# A nanobody against a bacterial FeoA-like protein

The target was a bacterial ferrous iron transporter FeoA-like domain-containing protein.

Target sequence: MMPLTMAKAGETVTVRKISGKDDVRQHLAELGFVVDSAVTVVSEIGGNLIVQVKDSRIALDKTMANRIMI

Starting nanobody binder, numbered sequentially along the chain: QVQLVESGGGLVQPGGSLRLSCAASGFISSSSTMNWVRQPPGKGLEWVSGIILDDNSRTYADSVEGRFTIIRDNDKKMVYLQMTSLKTEDTAVYYCAKDLSYRDLEELYLAILSSEGQGTQVTVSS

The two are predicted to dock like this:
Amino acid sequence: MMPLTMAKAGETVTVRKISGKDDVRQHLAELGFVVDSAVTVVSEIGGNLIVQVKDSRIALDKTMANRIMI
Amino acid sequence: QVQLVESGGGLVQPGGSLRLSCAASGFISSSSTMNWVRQPPGKGLEWVSGIILDDNSRTYADSVEGRFTIIRDNDKKMVYLQMTSLKTEDTAVYYCAKDLSYRDLEELYLAILSSEGQGTQVTVSS
Repeated sequence: MMPLTMAKAGETVTVRKISGKDDVRQHLAELGFVVDSAVTVVSEIGGNLIVQVKDSRIALDKTMANRIMI
Repeated sequence: QVQLVESGGGLVQPGGSLRLSCAASGFISSSSTMNWVRQPPGKGLEWVSGIILDDNSRTYADSVEGRFTIIRDNDKKMVYLQMTSLKTEDTAVYYCAKDLSYRDLEELYLAILSSEGQGTQVTVSS
């Protein structure tokens, strides 16, 4: 297990856990970050991690990206 | 920019215990994470443990879960890694880091390659 920020660009990983308070976990879940979701790291731009989850590309700041465990 | 200083490493036998310290020299936002990463001999960086400062959520690599505990002392601006049941494969240089990102990891890795990274050495050997 490691934070999403440790994944390499182009890598597809599986969410194992979402850390943090309930409202943060619910917000991430609404964006598609739930246990067993596939996430592909696309790039990093301006300190944000750009990922593909389901049919969406989402920009995560590093505080949110570090809450997603893979 | 916050400066982080690791200490507490040493030589210990398998099954032993050791406590690493990370001293912060400045303000760290409560939205931040604090992390321990390590570099075993001849290998790349490996994430060990992290703590989210706003709710003290703790996470661990599978290889250390149940043996290591990340501890925060907010009054002293310290983060610790309490290690127990140490194994030879835990031998590494240990670093603490704030808010992991691809850029922060790359900067740490470059510092290690140039022999300018500090860290604290843990050696588990009989």

All structures and binding outcomes here were predicted by computation, and none was measured.

## The helix from Lys62 to Arg67

Round 1 changed the binder with I52W and D99E, and the variant was predicted to engage the target less strongly than the parent sequence, here the starting design. Binder Ile52 had rested against target Ser19 and Arg67, and binder Asp99 against target Lys62. Either larger side chain may have fitted poorly, but the variant could not be placed reliably.

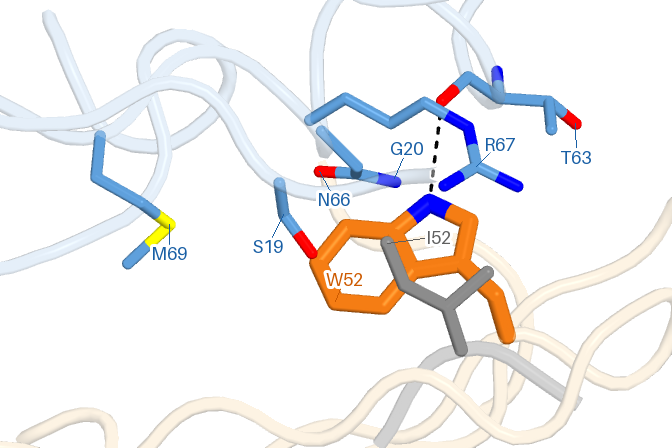
I52W near target Ser19, Asn66 and Arg67, with the old side chain gray, the new one orange and target residues blue. Only one of the repeated predictions is pictured each time, with dashes for its possible hydrogen bonds; some don't hold up in repeat predictions, and the text doesn't count them.

Round 2 tested R58S with D99S, and the result was a large predicted loss relative to the parent sequence. Binder Arg58 had only grazed target Lys17, whereas Asp99 had held a negative charge beside target Lys62. Removing that charge was a plausible cause, though no dependable pose emerged to confirm it.

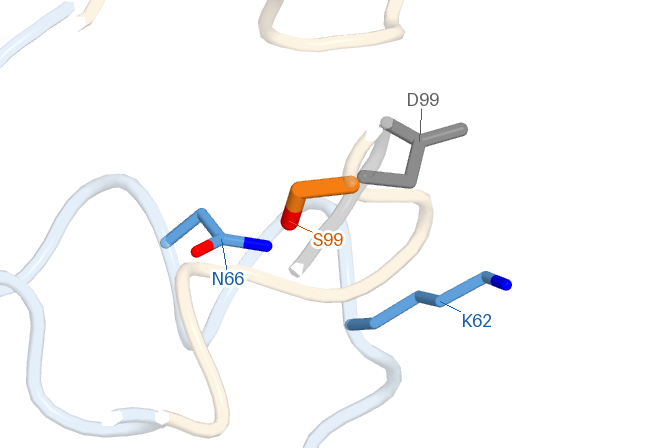
D99S overlaid on the parent pose, with target Lys62 and Asn66.

For D99Y, L100T and S101E in round 3, predicted affinity was severely compromised. In the parent sequence, Asp99 and Ser101 had touched target Lys62, while Leu100 had lain against target Met6 and hydrogen-bonded through its backbone to Asn66. The new arrangement was uncertain, so the changes could not be judged separately.

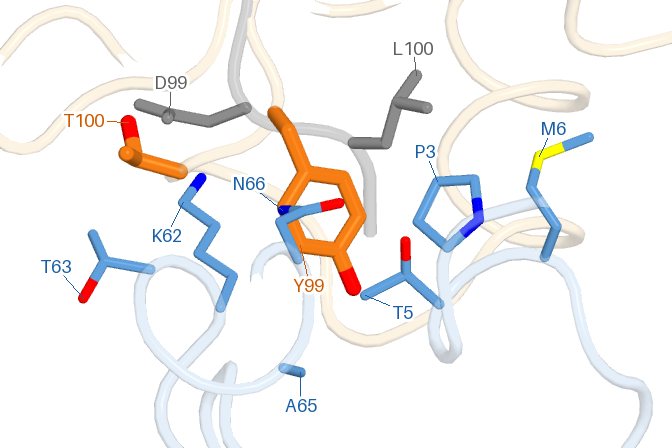
D99Y and L100T overlaid on the parent pose, with target Met6, Lys62 and Asn66.

## Around Ser19, Lys8 and Glu44

Round 4 introduced T59H and Y102R, with binding expected to be about on par with the parent sequence. Binder His59 kept threonine's contact with target Met69, reached Met1 and Lys17, and hydrogen-bonded to Ser19. Binder Arg102 met target Lys8, where tyrosine had skimmed Thr5 and Glu44. Losses elsewhere, including binder Asp55's hold on target Lys21, may have offset these additions, and neither change was kept.

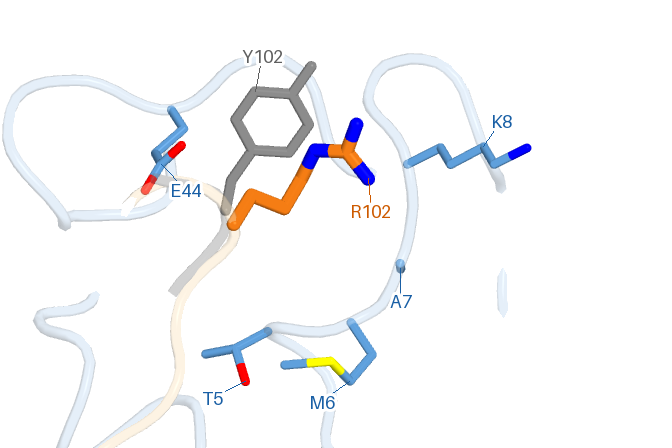
Y102R beside target Thr5, Lys8 and Glu44.

Round 5 combined S31N, S57T and S101T, which the prediction classed as affinity-enhancing. With its extra methyl group, binder Thr57 settled against target Ser19, which serine had only brushed. Binder Asn31 remained peripheral, and Thr101 left target Lys62 for faint contact with Glu44 and Gly47. Elsewhere, binder Asp55 traded contacts with target Gly20 and Lys21 for a salt bridge to Arg67, while binder Thr33 and Ile52 reached target Asn66 and Thr63, respectively. A closer fit along that helix may have helped, and this variant became the parent sequence.

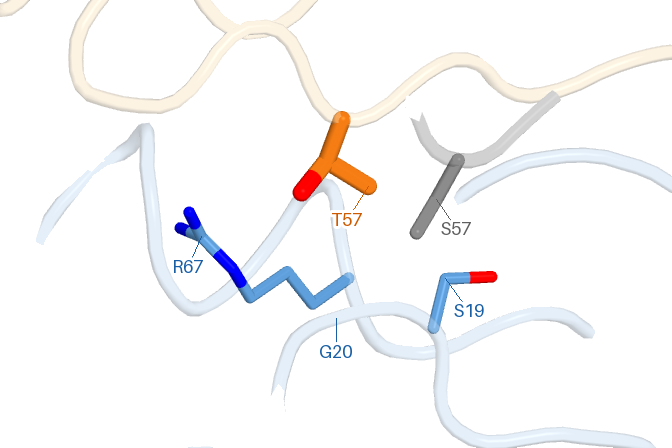
S57T beside target Ser19, Gly20 and Arg67.

In round 6, the computed outcome of D55K with T101I was a large loss of binding. Binder Lys55 put a positive charge where aspartate had paired with target Arg67, suggesting repulsion. Binder Ile101 added bulk where threonine had approached target Glu44 and Gly47. Without a trustworthy pose, neither effect could be confirmed.

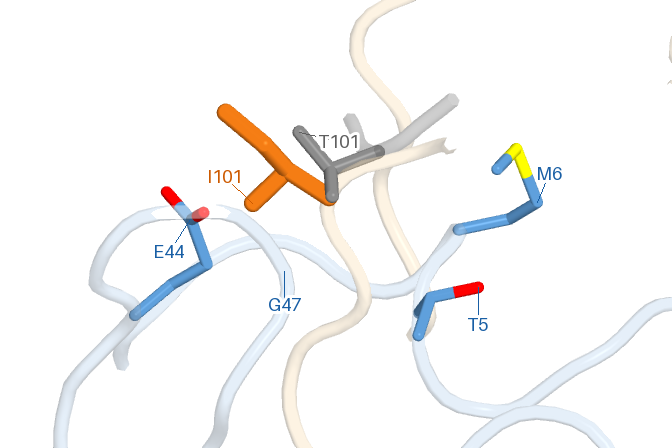
T101I overlaid on the parent pose, with target Thr5, Glu44 and Gly47.

## The CDR3 loop and its neighbors

The S32G and D99E variant of round 7 was predicted to engage the target far less strongly than the parent sequence. Binder Gly32 lost serine's slight contact with target Lys62, and Glu99 hardly reached that lysine, with which Asp99 had formed a salt bridge. Glutamate has the same charge but is one methylene longer, so this round and round 1 suggested that length mattered at position 99.

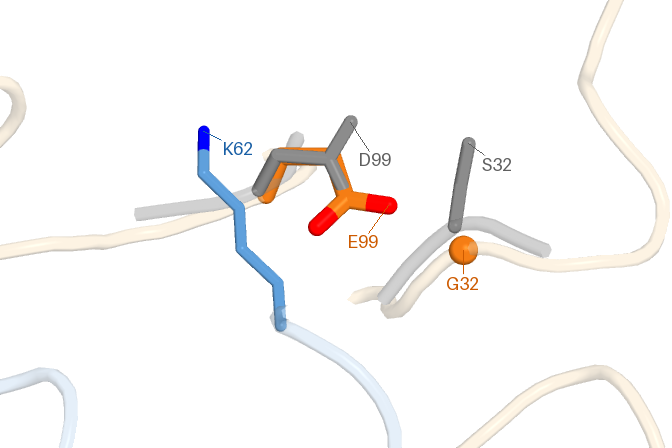
D99E and S32G beside target Lys62.

Round 8 examined L100I with T101F, and modelled binding fell far below that of the parent sequence. Binder Ile100 touched target Met6 as leucine had, while Phe101 replaced threonine's faint contacts with fuller ones to target Thr5, Glu44, Gly47 and Leu49. The contacts did not explain the loss, a reminder that touching more of the target need not help.

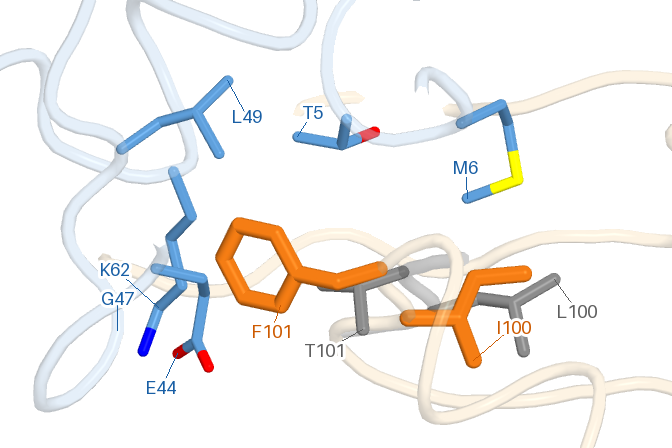
T101F and L100I among target Thr5, Met6, Glu44, Gly47 and Leu49.

With I52T and Y102T in round 9, predicted affinity was badly compromised. Binder Ile52 had nestled against target Thr63, Asn66 and Arg67, but threonine only skimmed Ser19 and Arg67. Binder Thr102 gave up tyrosine's contact with target Lys8, and binder Asp55 lost its salt bridge. The smaller side chains probably left the interface less well filled.

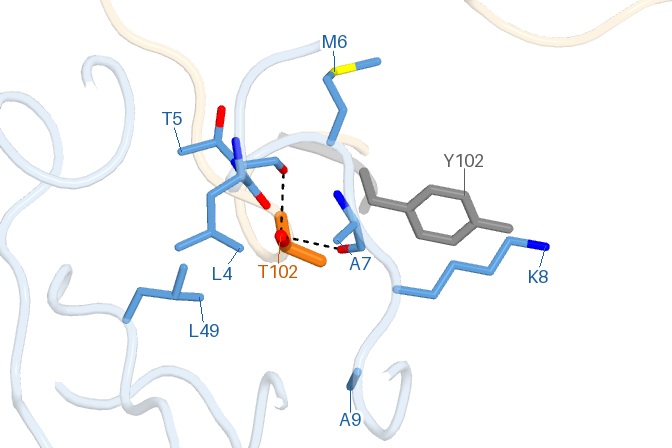
Y102T beside target Thr5, Met6, Ala7 and Lys8.

## The region of Arg67 and Asp22

Round 10 made D54R, T59R and D99A, a variant expected to bind far more weakly than the parent sequence. Binder Asp54 and Asp99 had formed salt bridges with target Arg67 and Lys62, respectively, and binder Thr59 had touched target Met69. No reliable complex was obtained, but removing acids and adding arginines plausibly clashed with this positive surface.

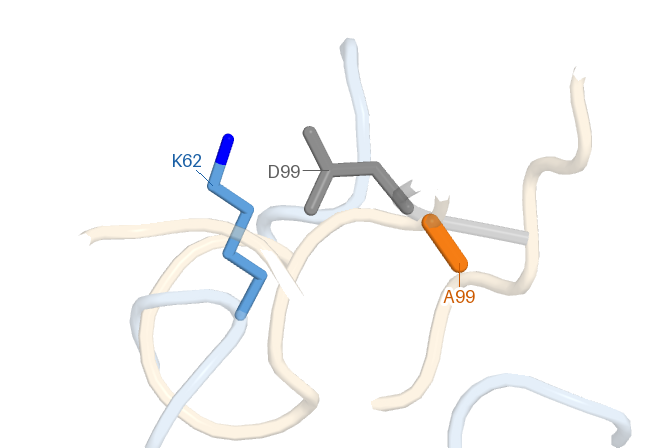
D99A overlaid on the parent pose, with target Lys62.

Round 11 paired D54Y with Y102F, classed by the prediction as strongly affinity-reducing. Binder Tyr54 still touched target Arg67 and hydrogen-bonded to Asp22, but could not replace aspartate's salt bridge. Binder Phe102 stayed on target Lys8, adding Met6 and a backbone hydrogen bond with Thr5. The pose shifted, and binder Ile52 left target Thr63 and Arg67, so the new contacts apparently failed to make up for a looser hold on the helix.

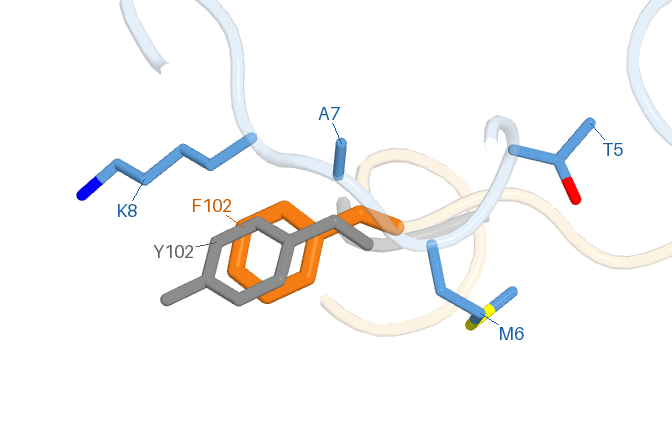
Y102F beside target Thr5, Met6 and Lys8.

In round 12, the predicted outcome of N31K, T33V and T101S was a loss of binding. Binder position 31, previously peripheral, formed a salt bridge with target Asp22. Binder Val33 stayed against target Asn66, and Ser101 returned to target Lys62. However, binder Asp54 and Asp55 both lost their bridges to target Arg67, and Asp54 came close to the like charge of Asp22, probably an unfavorable exchange.

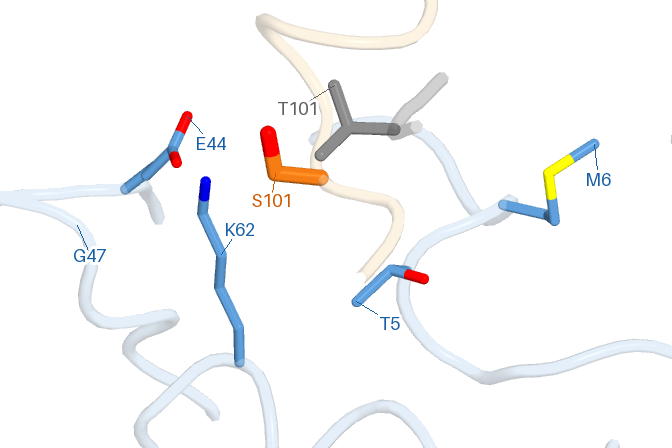
T101S beside target Glu44, Gly47 and Lys62.

## The CDR1 and CDR2 loops

The S32A and L110R variant of round 13 was predicted to engage the target more strongly than the parent sequence. Binder Ala32 lost serine's marginal contact with target Lys62, and position 110 had no persistent target contact before or after. Binder Asp55 gained contact with target Lys21, and Thr57 with target Gly20. The benefit may have been indirect, since the changed residues' own contacts did not explain it. Both changes were carried forward.

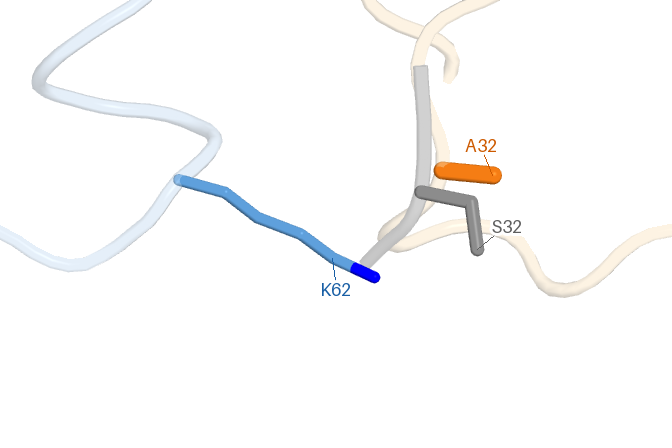
S32A near target Lys62.

Round 14 tested T33S with D55I, giving a large computed loss relative to the parent sequence. Binder Ser33 kept threonine's hydrogen bond to target Asn66 but lost its close packing. Binder Ile55 lay against target Arg67 without aspartate's salt bridge, and Thr57 withdrew from target Ser19 and Gly20. Nonpolar contact seemed a poor substitute for the charge pair, although the missing methyl at 33 could also have mattered.

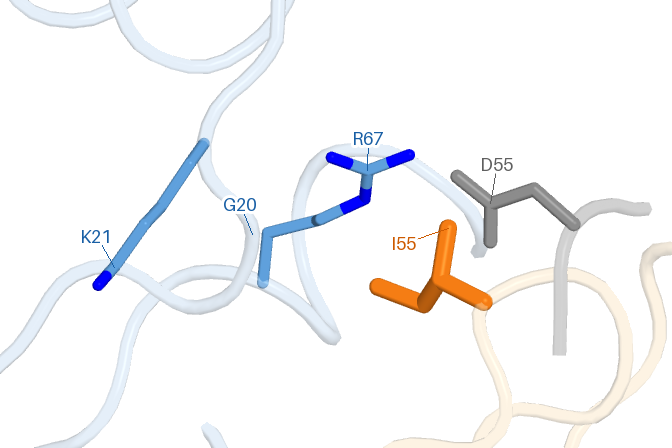
D55I beside target Gly20, Lys21 and Arg67.

For N31R, N35L and D55T in round 15, modelled affinity was greatly compromised. Binder Asn31 had lightly touched target Lys62 and Thr63, and Asn35 had brushed target Met6. The variant's placement was uncertain, but removing the Asp55 charge that paired with target Arg67 echoed rounds 6 and 14.

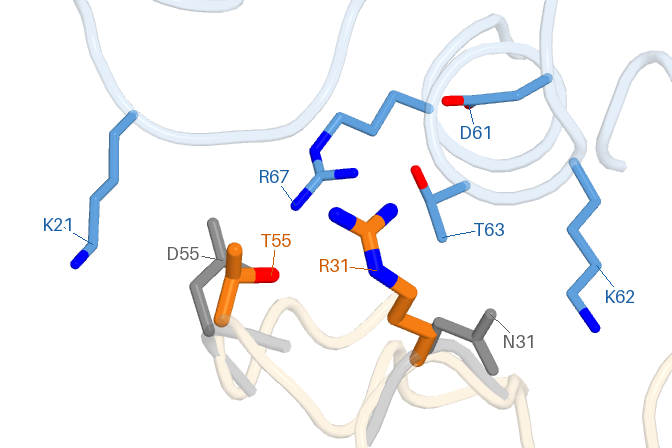
D55T and N31R overlaid on the parent pose, with target Lys21, Lys62, Thr63 and Arg67.

Round 16 brought T33V and R58T, and the variant was expected to bind more strongly than the parent sequence. Valine resembles threonine in shape but lacks its hydroxyl, so binder Val33 stayed against target Asn66 without the hydrogen bond. Binder position 58 made no lasting target contact in either form. The backbone of binder Leu100 gained a hydrogen bond to target Thr5, while some packing elsewhere disappeared. T33V had also appeared in round 12's loss, so its value may have depended on context. Both changes were kept.

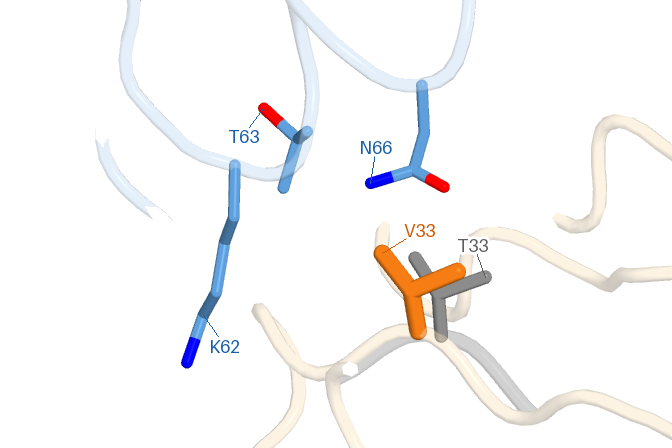
T33V beside target Lys62, Thr63 and Asn66.

Round 17 combined D54L and A111K, which the prediction classed as affinity-reducing. Binder Asp54 had touched target Thr63 and bridged to Arg67, whereas leucine merely grazed Asp22. Binder position 111 had no regular target partner with either side chain, leaving the lost aspartate as the likelier cause.

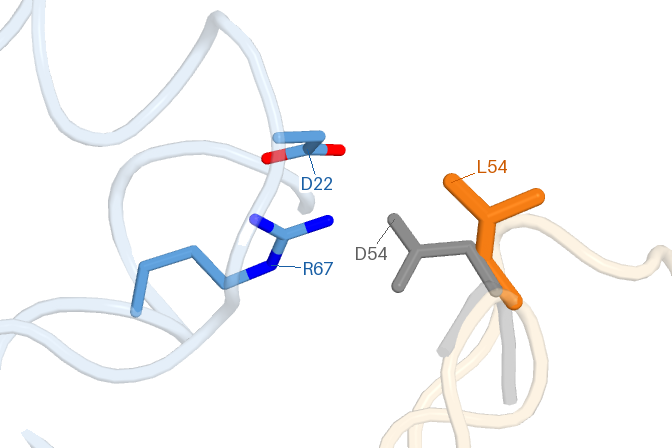
D54L with target Asp22 and Arg67, the parent binder overlaid on the new pose.

## The segment from Thr5 to Lys8

In round 18, the predicted outcome of Y102E with E107K was no real change in binding, and the parent sequence stayed. Like tyrosine, binder Glu102 made a backbone-to-backbone hydrogen bond with target Thr5 and lay along Met6, Ala7 and Lys8. Such a bond needs no aromatic ring, which may explain the tolerance. Neither residue at binder position 107 held on to the target.

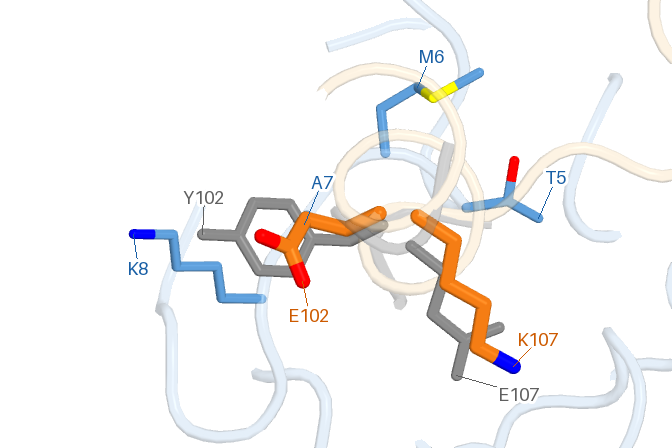
Y102E and E107K, with target Thr5, Met6, Ala7 and Lys8.

The Y102E and Y109R variant of round 19 was predicted to engage the target about as strongly as the parent sequence. Binder Glu102 again reproduced tyrosine's contacts, while position 109 formed no consistent target contact before or after. Neither change was kept.

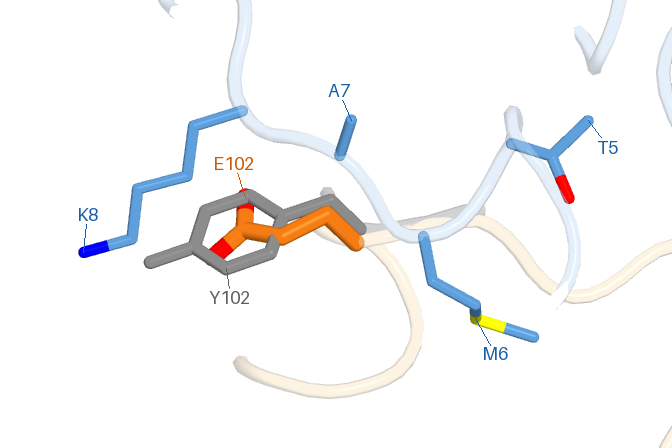
Y102E beside target Thr5, Met6, Ala7 and Lys8.

## The whole interface

The best design came from round 16. It carried S31N, S32A, T33V, S57T, R58T, S101T and L110R, and its predicted binding was far better than at the start, with a confidently modelled interface.

Final sequence: QVQLVESGGGLVQPGGSLRLSCAASGFISSNAVMNWVRQPPGKGLEWVSGIILDDNTTTYADSVEGRFTIIRDNDKKMVYLQMTSLKTEDTAVYYCAKDLTYRDLEELYRAILSSEGQGTQVTVSS

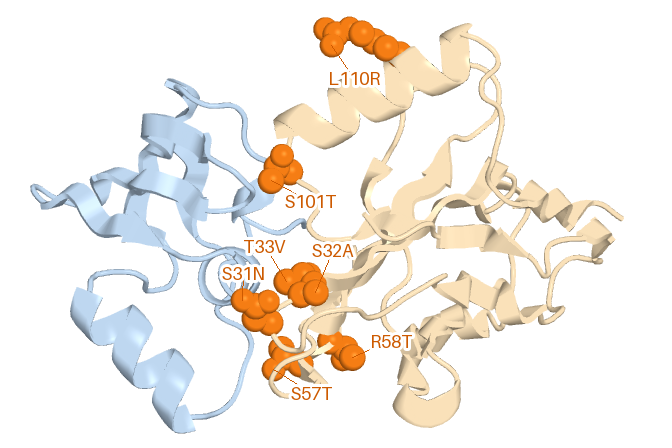
The final complex, with the target pale blue, the binder pale orange and side chains that differ from the start as orange spheres.

The predictions favored a binder that met the target's positive helix with short acidic side chains: Asp54 and Asp55 for target Arg67, and Asp99 for target Lys62. Every variant that replaced one of these fared worse, although each also carried other changes. Compact, branched side chains fitted around them, with binder Ile52 against target Thr63, Asn66 and Arg67, Val33 against target Asn66, and Thr57 against target Ser19.

The favored design also covered the target's methionines. Binder Trp47 lay across target Met1, Met2, Pro3, Met6 and Met69, supported by binder Leu100 on Met6 and Thr59 on Met69, while binder Asp62 paired with target Arg16. Trp47 and Asp62 were never varied, so their importance rested on contacts alone. A small Thr101 sat against target Glu44, and binder position 102, bonded through its backbone to target Thr5, accepted glutamate as well as tyrosine.

The predictions argued against neutralizing or reversing the helix-facing aspartates, lengthening Asp99, replacing Ile52 with tryptophan or threonine, and enlarging position 101. They favored preserving the charge pairs and the snug fit around them over simply adding contacts.